# Side-chain edits in a minibinder against a NifU-like domain

The starting design was a helical minibinder of 70 residues, modelled with its second and fourth helices against the strands and loops of a NifU-like domain protein from Acholeplasmataceae. Every structure and every effect on binding described here came from computation, not from experiment.

Target sequence, possibly one domain of the full protein: MSIEVMTEQVGQIIKRVRPYIQRDGGDIELVNIEDGIVYVKMGGACDGCAAIDITLKQGIETMMLENVPGIIAVVTV

Starting binder sequence: MAWELLQEAGEAIKDGDEERFRRARRELQNFPDEVERIYNAMMNGEIHLDEPMRKAVTIAMRLVERERAQ

Structure prediction before any mutation:
């Protein structure tokens, strides 16, 4: 799979989840994709949301692993 | 050698340091058998690792598996 197609598919997943993250006061941004690893930056102020952030990160990773061939992990930077 | 590199990768994940993570990950490619032994020990409950370390070991093993599939 080309990096361009992979980037587009990852971008679509991020676009789909971003409104839900923003509703809770956070944000998510794609930084890079390299070697099957998606690097994202989580932003915003979400005091006391650590457990939700962990579950959300796992859910985003699961969606990418299931829907984007070649993706092996999502890493927060 | 792999333990030290995995510790560096785990710290990089914890700190959000993309370049440090990529450097450690690249060097780990030289130690696929040690990565596998550590991964299996983690999965068997023989060692207990915190979340950044568990993620580092898991990613390293997935890359070993991808390389071996070629």
């Amino acid at each position: 799979m080309s990096i361009e197609v992979m980037t587009e598919q990852v971008g679509q997943i991020i676009k789909r989840v971003r409104p839900y993250i923003q509703r809770d006061g956070g944000d998510i941004e794609l930084v890079n994709i390299e070697d099957g690893i998606v690097y994202v930056k989580m932003g915003g102020a979400c005091d006391g949301c650590a457990a939700i952030d962990i579950t959300l990160k796992q859910g985003i990773e699961t969606m990418m692993l299931e829907n984007v061939p070649g993706i092996i992990a999502v890493v927060t930077v | 050698m792999a333990w030290e590199l995995l510790q560096e990768a785990g710290e990089a994940i914890k700190d959000g340091d993309e370049e440090r993570f990529r450097r450690a990950r690249r060097e780990l490619q030289n130690f696929p058998d040690e990565v596998e032994r550590i991964y299996n020990a983690m999965m068997n409950g023989e060692i207990h690792l915190d979340e950044p370390m568990r993620k580092a070991v898991t990613i390293a093993m997935r890359l070993v598996e991808r390389e071996r599939a070629q």

On binder helix 2, Glu18 and Phe21 lay against target Tyr39, while Arg22 and Arg25 formed salt bridges with target Glu34 and Asp35, respectively. On helix 4, Ile59 and Leu63 covered a nonpolar patch made of target Ile37, Ile72 and Ala73. Around them, binder Lys55, Arg62 and Arg66 hydrogen-bonded to the target's backbone.

Each round made one edit to the reference, meaning the best design so far, beginning with this one.

## Round 1: Arg66Gln

Binder Arg66, on helix 4, donated a hydrogen bond to the backbone of target Asp35. With glutamine there, predicted affinity fell, and the edit was dropped. The variant could not be placed reliably, but the shorter, neutral side chain may have been a poorer partner for this acidic loop.

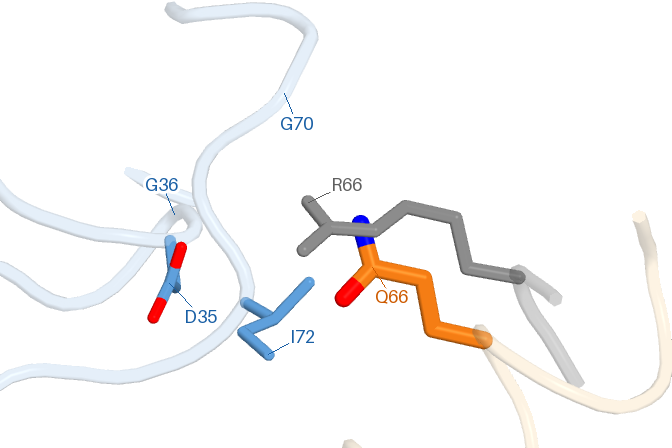
Arg66Gln, with the old side chain in gray, the new one in orange, and target Asp35, Gly36, Gly70 and Ile72 in blue. Each close-up shows one of several predicted models, with close polar atoms joined by dashes; the discussion ignores those that don't recur across predictions.

## Round 2: Arg22Tyr

Tyrosine replaced the helix 2 arginine that paired with target Glu34. Predicted affinity fell sharply, so Arg22 stayed. No trustworthy pose emerged, though losing a flexible, positive side chain beside a carboxylate is a plausible cause.

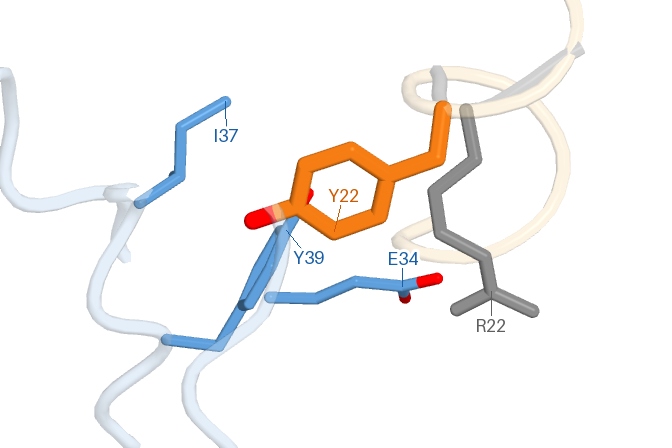
Arg22Tyr laid onto the earlier design's pose, near target Glu34, Ile37 and Tyr39.

## Round 3: Lys55Phe

On helix 4, Lys55 made a salt bridge with target Glu61 and a hydrogen bond to the backbone of target Val74. Changing it to phenylalanine left predicted affinity about level, and the reference kept lysine. The ring rested on target Val75, suggesting that nonpolar contact roughly repaid the lost polar bonds.

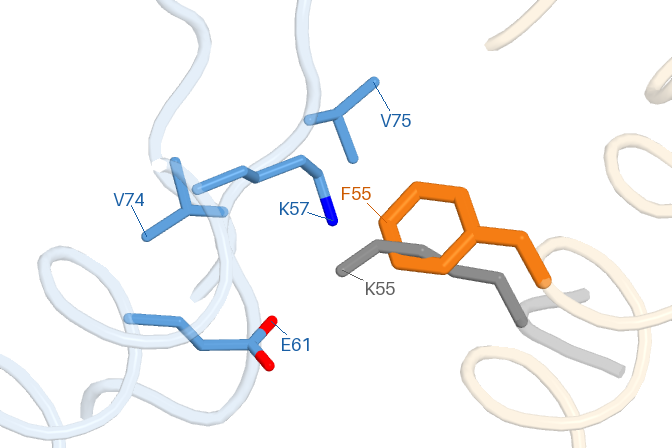
Lys55Phe with target Lys57, Glu61, Val74 and Val75.

## Round 4: Ile59Met

Binder Ile59, seated against target Ile37 and Ala73, became methionine. A large fall in predicted affinity ruled the edit out. Its contacts were uncertain, but since both residues are hydrophobic, the compact, branched shape of isoleucine probably mattered.

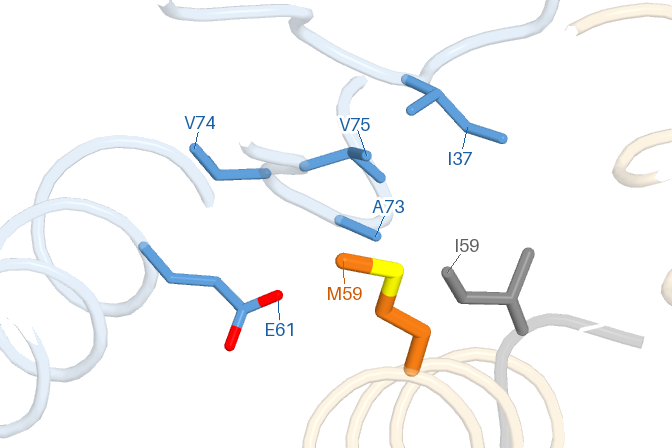
Ile59Met among target Ile37, Glu61, Ala73, Val74 and Val75.

## Round 5: Arg25Ala

From helix 2, Arg25 lay across target Asp35 and Ile37 and formed a salt bridge with the aspartate. When it was trimmed to alanine, predicted affinity fell steeply, and the reference stood. The model gave no dependable placement; a methyl group presumably could not span those two residues.

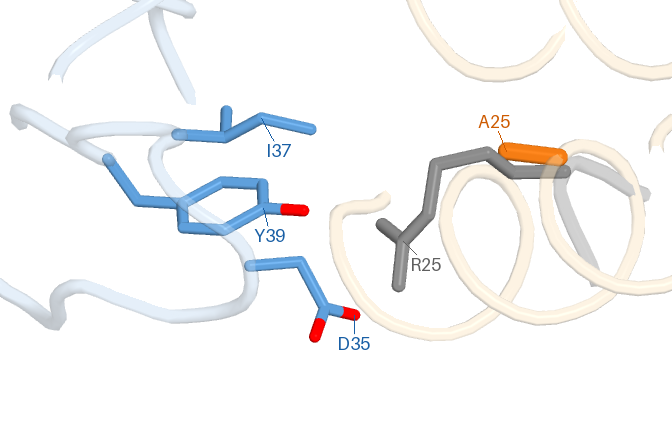
Arg25Ala superimposed on the earlier pose, with target Asp35, Ile37 and Tyr39.

## Round 6: Ile13Leu

Ile13, on binder helix 1, only grazed target Thr76. With leucine in its place, predicted affinity rose substantially, and this variant became the reference. Leu13 packed against target Val75. Leucine branches one carbon farther from the backbone than isoleucine, which may have brought the same nonpolar bulk within better reach of the target's strand.

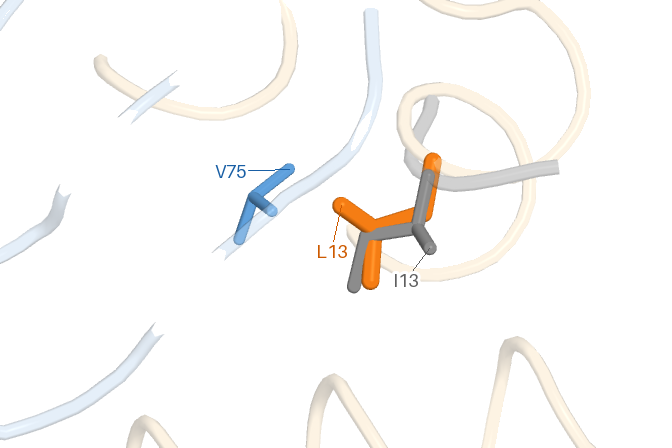
Ile13Leu beside target Val75.

## Round 7: Arg62Val

Valine was substituted for Arg62 of helix 4, which leaned on target Ile72 and hydrogen-bonded to its backbone. Predicted affinity fell far below that of the reference, and the edit was discarded. The pose was unresolved, but valine has neither the length nor the side-chain donor that this contact seemed to need.

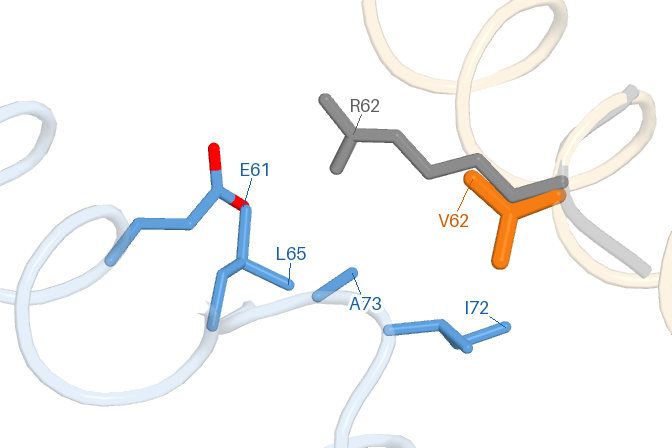
Arg62Val overlaid on the earlier pose, near target Glu61, Leu65, Ile72 and Ala73.

## Round 8: Glu18Asp

Binder Glu18 hydrogen-bonded to target Asn32 and touched target Tyr39, while sitting near the like charge of target Glu34. Shortening it to aspartate made predicted affinity fall, so glutamate remained. Asp18 still met Tyr39 but lost the hydrogen bond. With one less methylene, it probably also offered the ring less nonpolar surface.

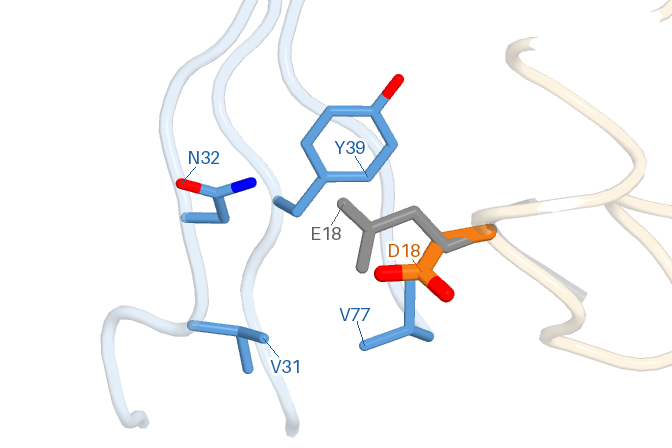
Glu18Asp with target Val31, Asn32, Tyr39 and Val77.

## Round 9: Leu13Lys

The binder's Leu13, resting on target Val75, was changed to lysine. Predicted affinity fell heavily, and leucine was retained. No reliable complex was obtained, but putting a charge against a nonpolar side chain would be expected to cost favorable contacts with water.

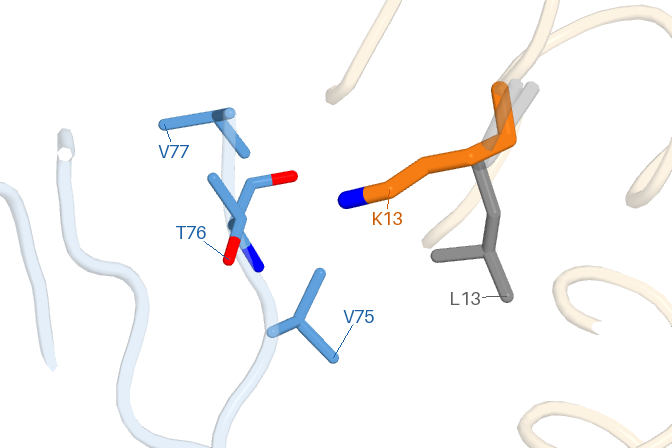
Leu13Lys laid onto the earlier pose, alongside target Val75, Thr76 and Val77.

## Round 10: Arg25Trp

Tryptophan took the place of binder Arg25, which contacted target Asp35 and Ile37. The result was a large fall in predicted affinity, leaving the reference as it was. The new contacts could not be established; the broad double ring may have fitted the space poorly.

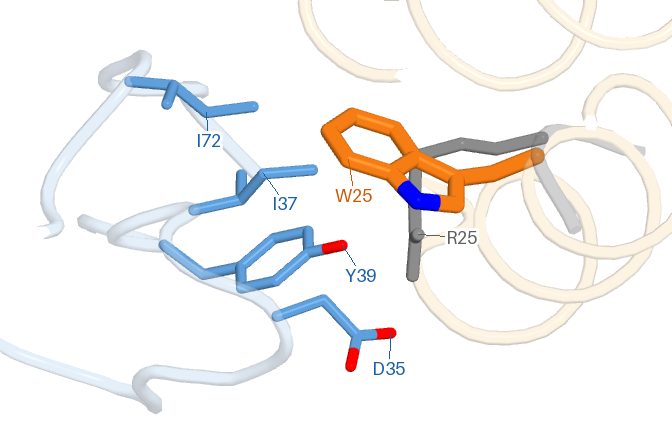
Arg25Trp superimposed on the earlier pose, with target Asp35, Ile37, Tyr39 and Ile72.

## Round 11: Arg25Tyr

The same arginine, paired with target Asp35 and lying on target Ile37, was next changed to tyrosine. Predicted affinity rose strongly, and Tyr25 joined Leu13 in the reference.

Tyr25 packed against both target residues and hydrogen-bonded to Asp35, while binder Glu18 gained packing against target Asn32. Taken with alanine and tryptophan, this suggested that the site rewarded a single flat ring with a well-placed donor more than it did positive charge or sheer bulk.

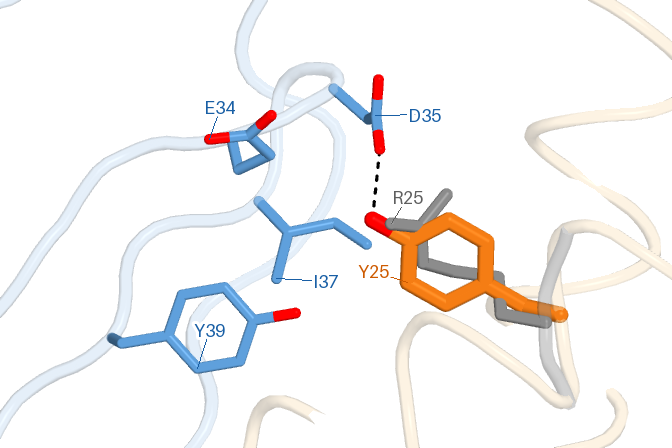
Arg25Tyr with target Glu34, Asp35, Ile37 and Tyr39.

## Round 12: Arg26Leu

In the new reference, Arg26 of helix 2 formed salt bridges with target Glu34 and Asp35. On its replacement by leucine, predicted affinity fell sharply, and the edit was set aside. Leu26 only brushed Asp35, and its lack of any polar group to offer the carboxylates likely explained the loss.

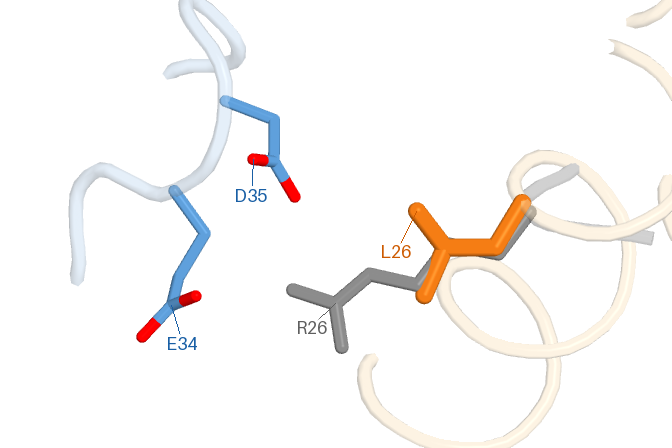
Arg26Leu beside target Glu34 and Asp35.

## Round 13: Glu18Val

Binder Glu18, now packed against target Asn32 and Tyr39 and still hydrogen-bonded to Asn32, became valine. Predicted affinity hardly moved, and the reference kept glutamate. Val18 retained only the Tyr39 contact. The hydrogen bond therefore appeared dispensable, perhaps offset by nonpolar packing and the removal of a negative charge.

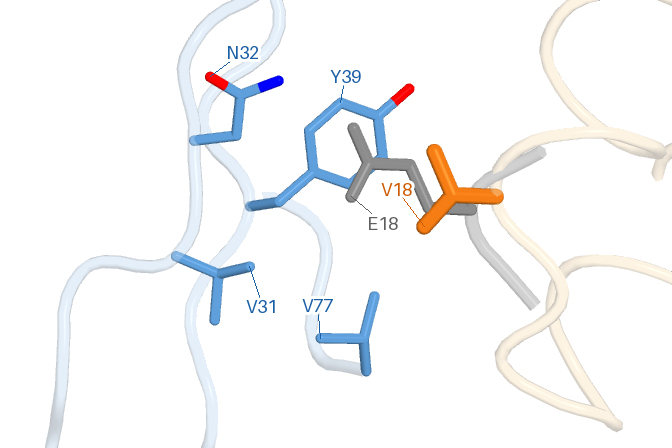
Glu18Val near target Val31, Asn32, Tyr39 and Val77.

## Round 14: Glu18Asp

Aspartate again replaced the glutamate touching target Asn32 and Tyr39, this time with Tyr25 in the binder. Predicted affinity fell steeply, and the edit was not kept. Asp18 contacted target Tyr39 and Val77 but lost Asn32, and may have held its charge too near nonpolar groups. The contacts did not clearly explain why the penalty exceeded that of round 8.

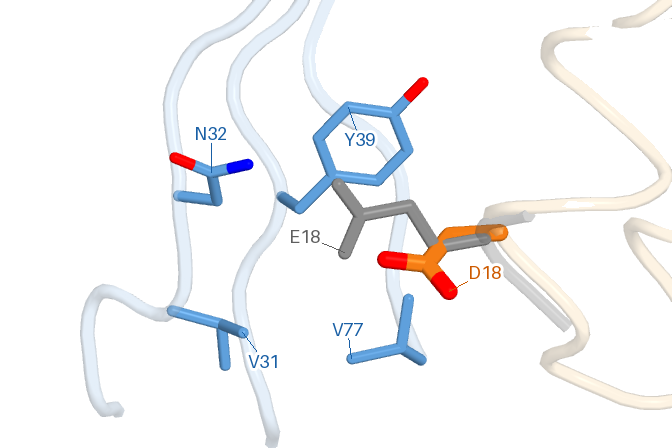
Glu18Asp among target Val31, Asn32, Tyr39 and Val77.

## Round 15: Arg62Trp

Binder Arg62, with its packing and backbone hydrogen bond at target Ile72, was exchanged for tryptophan. Predicted affinity fell by a wide margin, so arginine stayed. The binding arrangement was uncertain. Since neither valine nor tryptophan served, the site probably favored a slender, flexible hydrogen-bond donor.

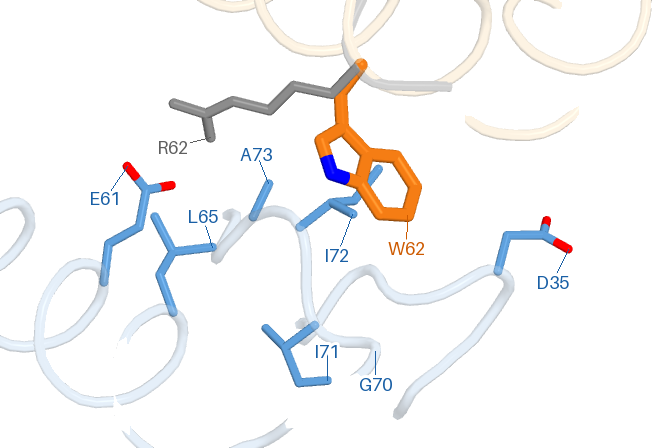
Arg62Trp overlaid on the earlier pose, with target residues including Glu61, Leu65, Ile72 and Ala73.

## Round 16: Arg26Tyr

Tyrosine was placed at binder position 26, where arginine bridged target Glu34 and Asp35. Predicted affinity held roughly steady, and the reference was unchanged. Tyr26 lay against Asp35 and hydrogen-bonded to it, while binder Arg22 lost its packing against Glu34. Unlike leucine, tyrosine could bond to a carboxylate, which may have made up for the salt bridges.

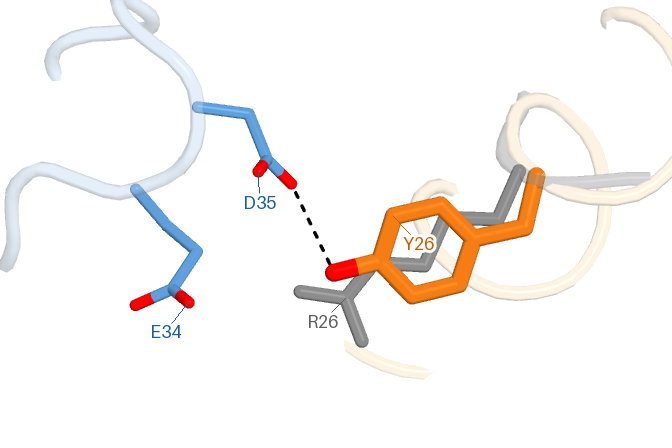
Arg26Tyr next to target Glu34 and Asp35.

## Round 17: Glu18Ser

Serine replaced binder Glu18 at its contact with target Asn32 and Tyr39. Predicted affinity fell greatly, and glutamate was kept. Ser18 touched only Tyr39, just as valine had, so the contact partners alone did not explain the difference. Serine's smaller nonpolar surface is one possible reason.

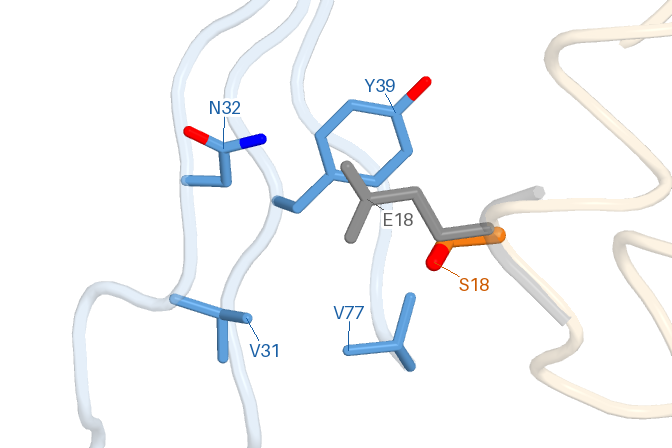
Glu18Ser with target Val31, Asn32, Tyr39 and Val77.

## The design with Ile13Leu and Arg25Tyr

The best design of the series carried Ile13Leu and Arg25Tyr. Its predicted affinity was far above that of the start, and its interface was modelled with confidence.

Final binder sequence: MAWELLQEAGEALKDGDEERFRRAYRELQNFPDEVERIYNAMMNGEIHLDEPMRKAVTIAMRLVERERAQ

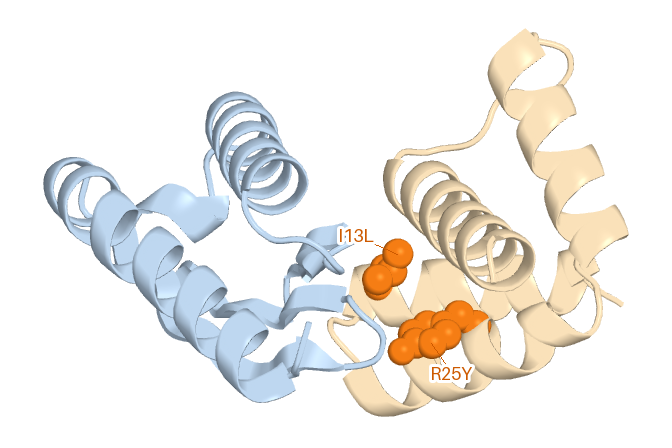
The whole final complex, with the target in pale blue, the binder in pale orange, and the Leu13 and Tyr25 side chains as orange spheres.

## What this target wants from a binder

On the target's nonpolar surface, the predictions favored particular shapes: leucine at binder position 13 against target Val75, and isoleucine at 59 against target Ile37 and Ala73. Binder Phe21 and Leu63 also packed against the target but were never varied. Position 18 did best with glutamate or valine against target Tyr39.

Around target Glu34 and Asp35, the predictions favored long or aromatic hydrogen-bond donors on the binder: arginine at 22, tyrosine at 25, and either at 26. Arginines at 62 and 66 were preferred for reaching the target's backbone, whereas position 55 accepted lysine or phenylalanine.

The predictions argued against aspartate or serine at 18, lysine at 13, leucine at 26, methionine at 59, and shortening to alanine at 25, valine at 62 or glutamine at 66. Aromatic bulk helped only where it appeared to fit, since tyrosine at 22 and tryptophan at 25 or 62 each brought a large fall in predicted affinity.